The target is the addiction module toxin RelE.

Target sequence: MILQQTKAFRRDSSKLKLSDKYFTKLIEYLYLLSQNKPLPPEARDHALIGDWADFRECHISSDVLLIYQMVDVNVVKLVRIGSHSQLFK

Starting binder sequence: NGAQQAFFMYLIFKRLQRIYKMVKEGRDASEMIRKATELVKLQGEAGLLSPEMTQASQKALKALAKKDLKAAKKYIKKAEKVTKKAIRANQ

All structures and outcomes here come from computed predictions, not from measurements.

If R18K and A46R are made together, would you expect a stronger or weaker binder?

Prediction: Weaker, so the starting design stays. In helix 1, binder Arg18 hydrogen-bonds to the backbone of target Leu18, forms a salt bridge with Asp20 and touches Phe23, whereas lysine only grazes Leu18. In helix 2, Arg46 gains a salt bridge with target Glu28 and lies against Tyr31. The whole binder also shifts, and neither substitution can be blamed alone.

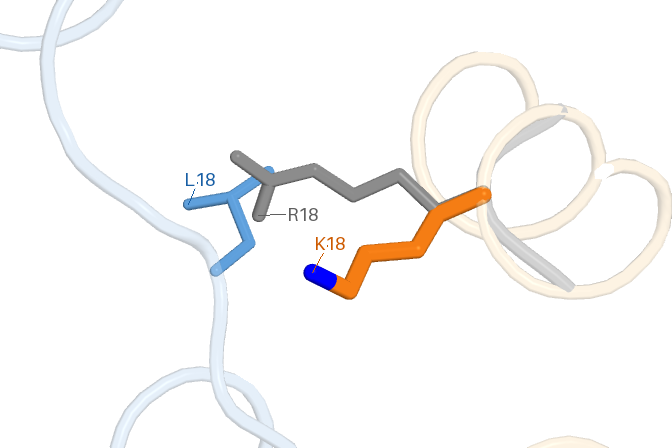
R18K near target Leu18, with the old binder laid onto the new pose (old side chain gray, new one orange, target blue). The close-ups each come from a single predicted structure, whose polar contacts are dashed; the discussion ignores those that don't recur across predictions.

Which direction does predicted binding move with F8M and L42W?

Prediction: Sharply downward. Binder Phe8 normally nestles among target Leu3, Leu30, Tyr31 and Ser34, and binder Leu42 also meets Tyr31. The variant cannot be placed reliably, so lost aromatic packing and crowding by tryptophan are only possible explanations.

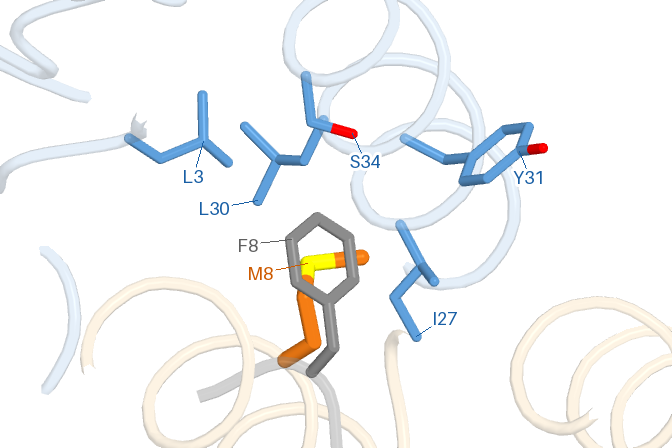
F8M with target Leu3, Ile27, Leu30, Tyr31 and Ser34.

Would the Q4T variant be expected to outcompete the starting design for the target?

Prediction: Yes, plausibly, and it becomes the best design so far. Gln4, in binder helix 1, hydrogen-bonds to the backbone of target Met1 and Leu3 and touches Ile2. Threonine keeps only the Leu3 bond but now rests against that leucine, as does binder Phe7. The shorter side chain may fit this strand more snugly.

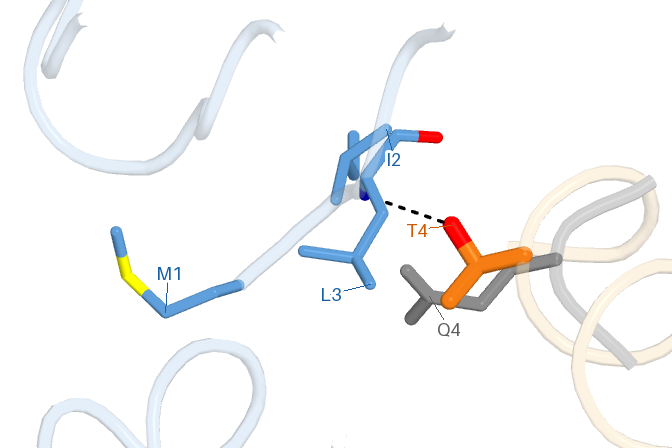
Q4T with target Met1, Ile2 and Leu3.

What is your call on N1Q: keep, cut or indifferent?

Prediction: Cut; modelled binding worsens. Asn1, at the binder's tip, lies against target Ile2. The longer glutamine scarcely reaches that residue, which may account for the loss.

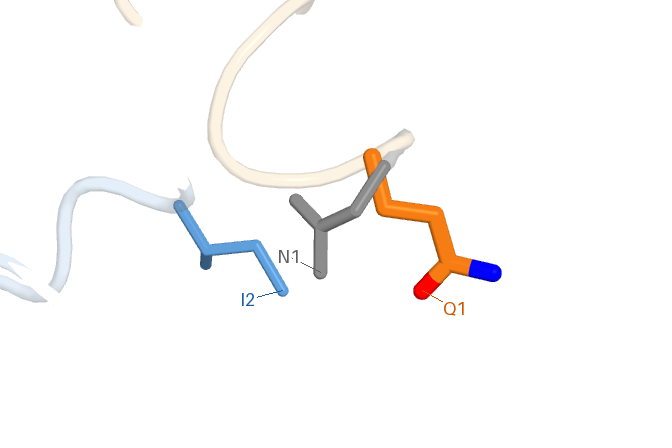
N1Q beside target Ile2.

After F7L and F8D, is the binder predicted to be worse than the best design so far?

Prediction: Yes, far worse, and no dependable pose emerges. The two helix 1 phenylalanines cover a largely hydrophobic target patch that includes Leu3, Leu30, Tyr31 and Leu78. Burying a charged aspartate there is probably costly, although this variant does not separate the substitutions.

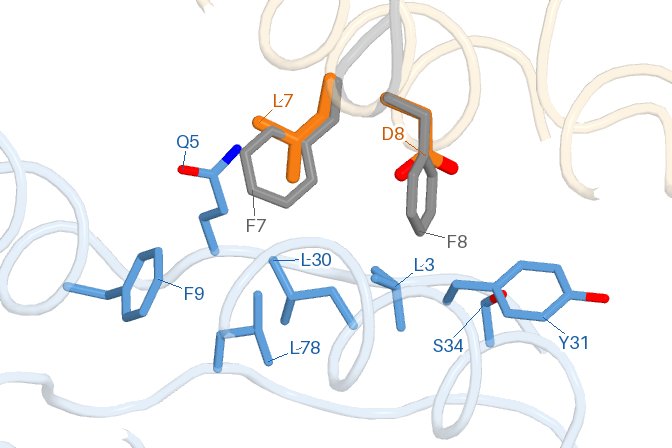
F7L and F8D laid onto the earlier pose, near target Leu3, Leu30, Tyr31 and Leu78.

With L42I, would you expect a stronger or weaker binder?

Prediction: Weaker. Isoleucine still meets target Tyr31, but nearby in helix 2, binder Leu39 loses target Glu28 and binder Gln43 loses Tyr31. Branching closer to the backbone may disturb how these neighbours sit.

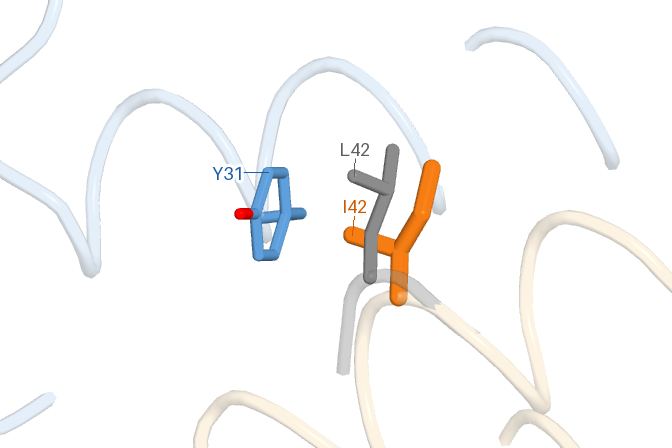
L42I beside target Tyr31.

Which way does M32Y move predicted binding?

Prediction: Nowhere much, so it is not adopted. Met32, in binder helix 2, touches target Asp20, and tyrosine reaches Lys21 as well. Binder Arg15 and Arg18 also gain contacts, yet the additions bring no clear benefit.

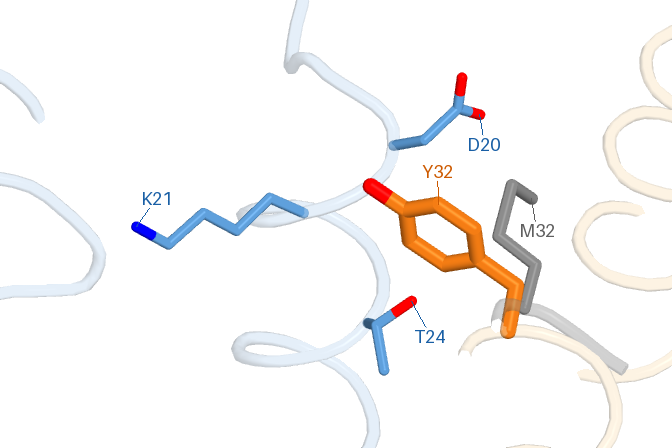
M32Y with target Asp20, Lys21 and Thr24.

Would a variant with N1Y and A46L be expected to outcompete the best design so far?

Prediction: No, plausibly it would lose by a wide margin. Binder Asn1 touches target Ile2, while binder Ala46 only brushes target Tyr31 and Gln35. Both replacements add bulk, but without a trustworthy pose the cause stays unclear.

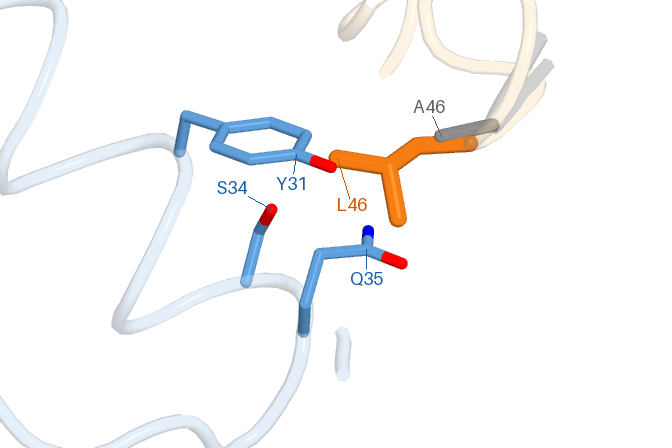
A46L laid onto the earlier pose, near target Tyr31, Ser34 and Gln35.

Keep, cut or indifferent: what is your call on M32F with V82A?

Prediction: Keep; computed binding improves, and both substitutions carry forward. Binder Phe32 spans target Asp20 and Lys21. Binder Arg15 and Met22 gain packing against Asp20, and binder Lys35 forms a salt bridge with target Glu28. Position 82, in helix 4, has no lasting target contact before or after, but it could act indirectly, so the credit belongs to the pair.

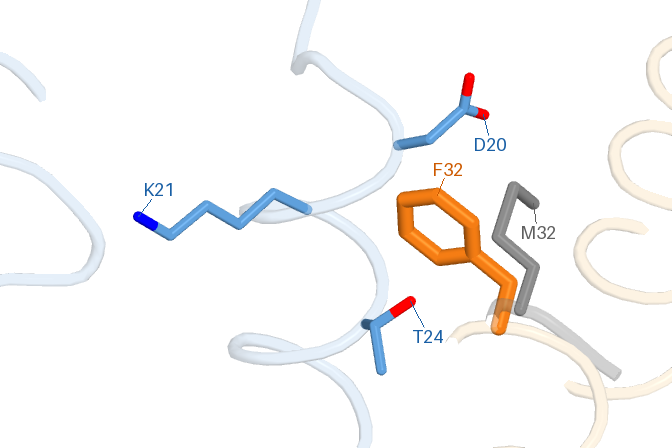
M32F with target Asp20, Lys21 and Thr24.

Is predicted binding worse after R15L than in the best design so far?

Prediction: No, it is better, and Leu15 is kept. Arg15, in binder helix 1, has a salt bridge and a backbone hydrogen bond with target Asp20, plus a hydrogen bond to Thr24. Leucine gives these up, retains target Ile27 and adds Phe23. Hydrophobic packing may be worth more here than polar bonds that must compete with water.

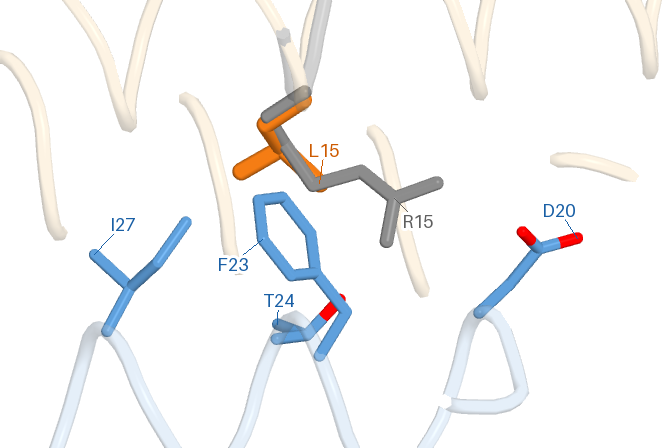
R15L with target Asp20, Phe23, Thr24 and Ile27.

If R27N is made, would you expect a stronger or weaker binder?

Prediction: Neither; it is comparable, and Arg27 stays. This binder loop residue forms a salt bridge with target Asp20, while asparagine makes no persistent contact. The bridge appears to contribute little.

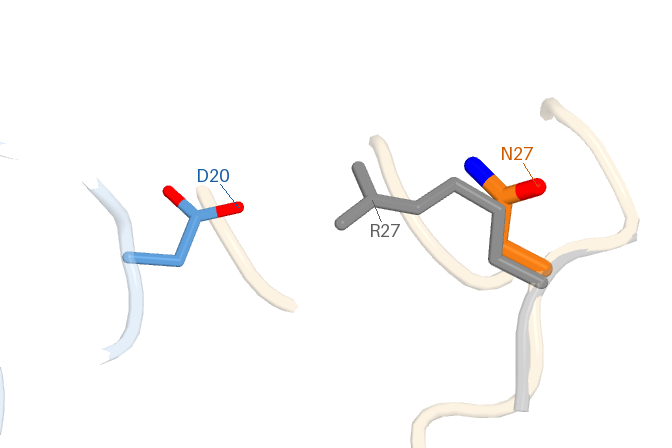
R27N near target Asp20.

Which direction does modelled binding take with Q43M?

Prediction: It stays about flat, so Gln43 remains. Either side chain lies against target Tyr31 from helix 2, and binder Leu39 loses touch with target Ile27. Extra hydrophobicity here offers no evident gain.

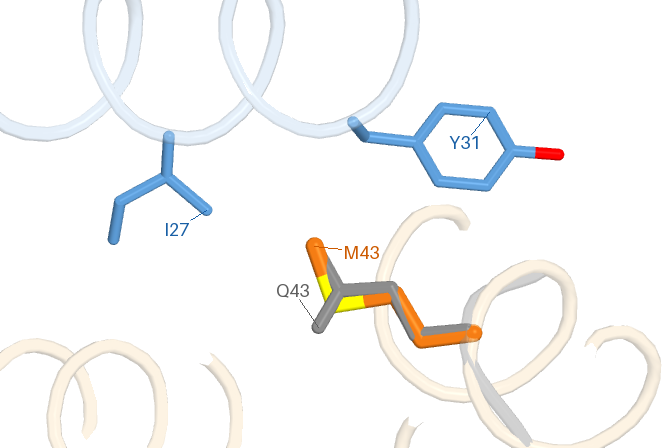
Q43M with target Ile27 and Tyr31.

Would you expect the F32H variant to outcompete the best design so far?

Prediction: Plausibly not; they look evenly matched, and binder Phe32 stays. Histidine still touches target Asp20 and trades packing against Lys21 for a hydrogen bond to its backbone, apparently an even exchange.

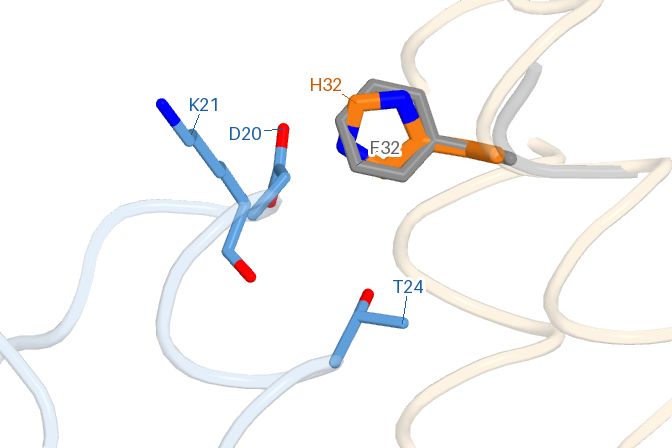
F32H with target Asp20, Lys21 and Thr24.

How would you call L39I: keep, cut or indifferent?

Prediction: Indifferent; computed binding is about level, and Leu39 remains. Both isomers reach target Ile27 and Glu28 from binder helix 2. The swap that hurts at position 42 is tolerated one turn away.

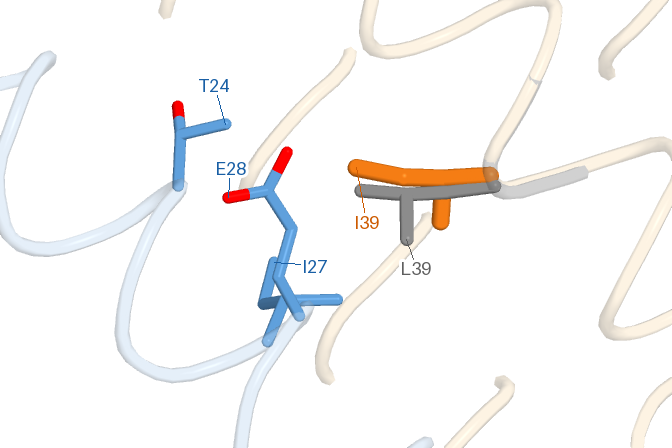
L39I with target Thr24, Ile27 and Glu28.

Is the binder predicted to be worse after F7L alone?

Prediction: No, it is about the same, and Phe7 stays. Leucine holds target Leu3 and Gln5 while giving up Leu30 and Leu78. This points to F8D as the likelier problem in the earlier pair, although the binder has since changed elsewhere.

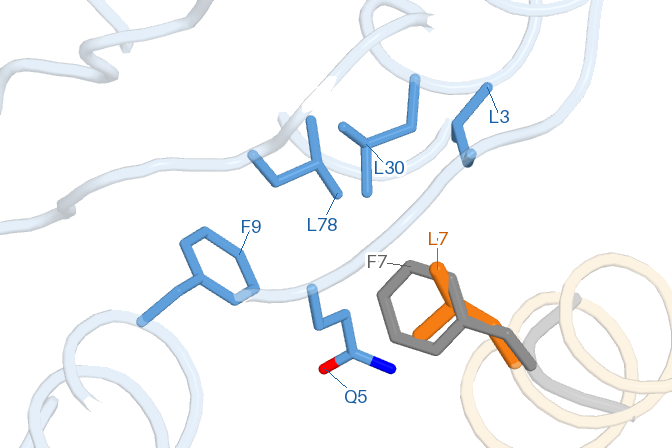
F7L with target Leu3, Gln5, Phe9, Leu30 and Leu78.

If T4Y and L42V are combined, would you expect a stronger or weaker binder?

Prediction: Much weaker. Binder Tyr4 touches target Ile2 but loses threonine's hydrogen bond and packing with Leu3. Binder Val42 still meets target Tyr31, while binder Leu39 loses target Ile27. Either substitution could contribute: one removes a grip on the strand, and the other branches near the backbone as L42I does.

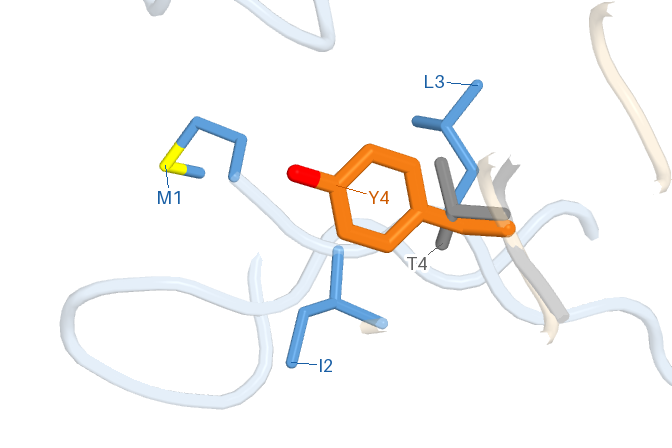
T4Y with target Met1, Ile2 and Leu3.

Where does predicted binding go with F32M and A82L?

Prediction: Essentially nowhere, so neither is adopted. Binder Met32 keeps target Asp20 but loses Lys21, and Leu82 makes no consistent target contact. The ring at position 32 therefore seems dispensable, leaving the earlier gain from M32F with V82A without a clear cause.

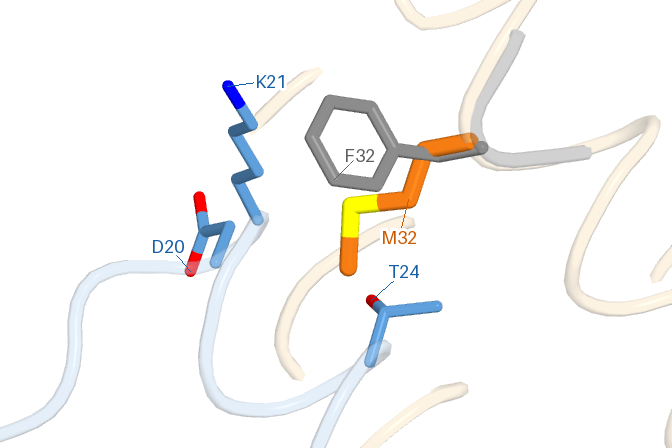
F32M with target Asp20, Lys21 and Thr24.

Would the L11M variant be expected to outcompete the best design so far?

Prediction: Plausibly not; the two look level, and Leu11 stays. From binder helix 1, leucine touches target Phe23 and Ile27, whereas methionine meets Leu26, Ile27 and Leu30. One set of hydrophobic contacts seems to stand in for the other.

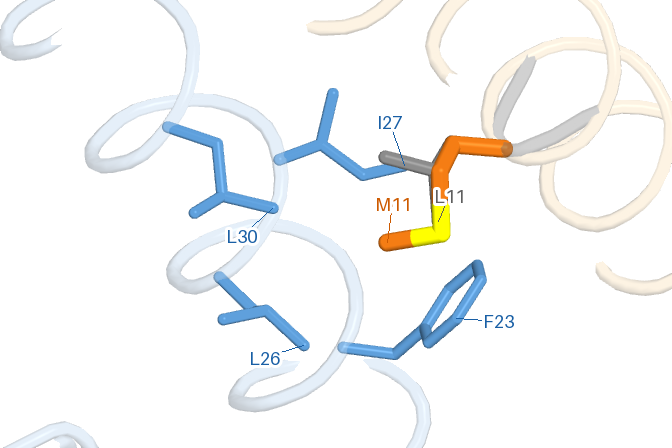
L11M with target Phe23, Leu26, Ile27 and Leu30.

The best design overall carries Q4T, R15L, M32F and V82A. It is predicted to bind far better than the starting design, with a confidently modelled interface.

Final binder sequence: NGATQAFFMYLIFKLLQRIYKMVKEGRDASEFIRKATELVKLQGEAGLLSPEMTQASQKALKALAKKDLKAAKKYIKKAEKATKKAIRANQ

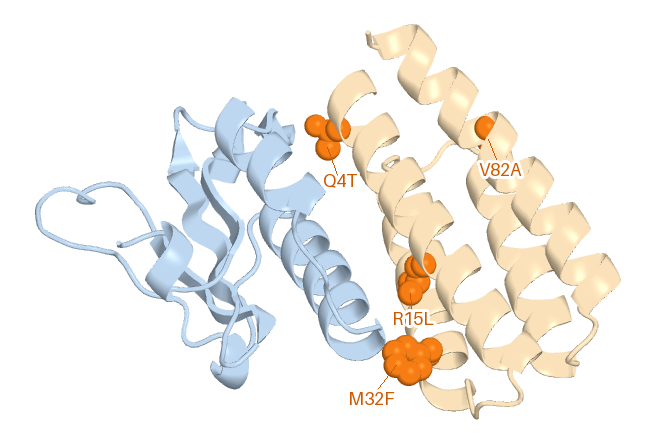
The final complex, with the target pale blue, the binder pale orange and side chains that differ from the start as orange spheres.

For this target, the predictions favor a hydrophobic face on binder helix 1, with Phe7, Phe8, Leu11 and Leu15 covering target Leu3, Phe23, Ile27, Leu30 and Tyr31. Position 15 prefers leucine to arginine, while position 7 tolerates leucine and position 11 methionine. Phe8 is safest retained, since both variants replacing it fare far worse, though each includes a second substitution. Beside the target's first strand, the predictions favor compact polar residues: Asn1, and Thr4 with its hydrogen bond to the backbone of target Leu3.

On binder helix 2, they favor leucine at position 42 against target Tyr31, and allow more latitude at positions 32, 39 and 43. Binder Arg18 and Lys35 supply salt bridges to target Asp20 and Glu28, respectively, while the bridge from binder Arg27 looks optional. The predictions argue against glutamine at position 1 and isoleucine at 42. On the weaker evidence of paired substitutions, they also discourage a charge at 8, lysine at 18, valine at 42, and bulky side chains at 1, 4, 42 and 46.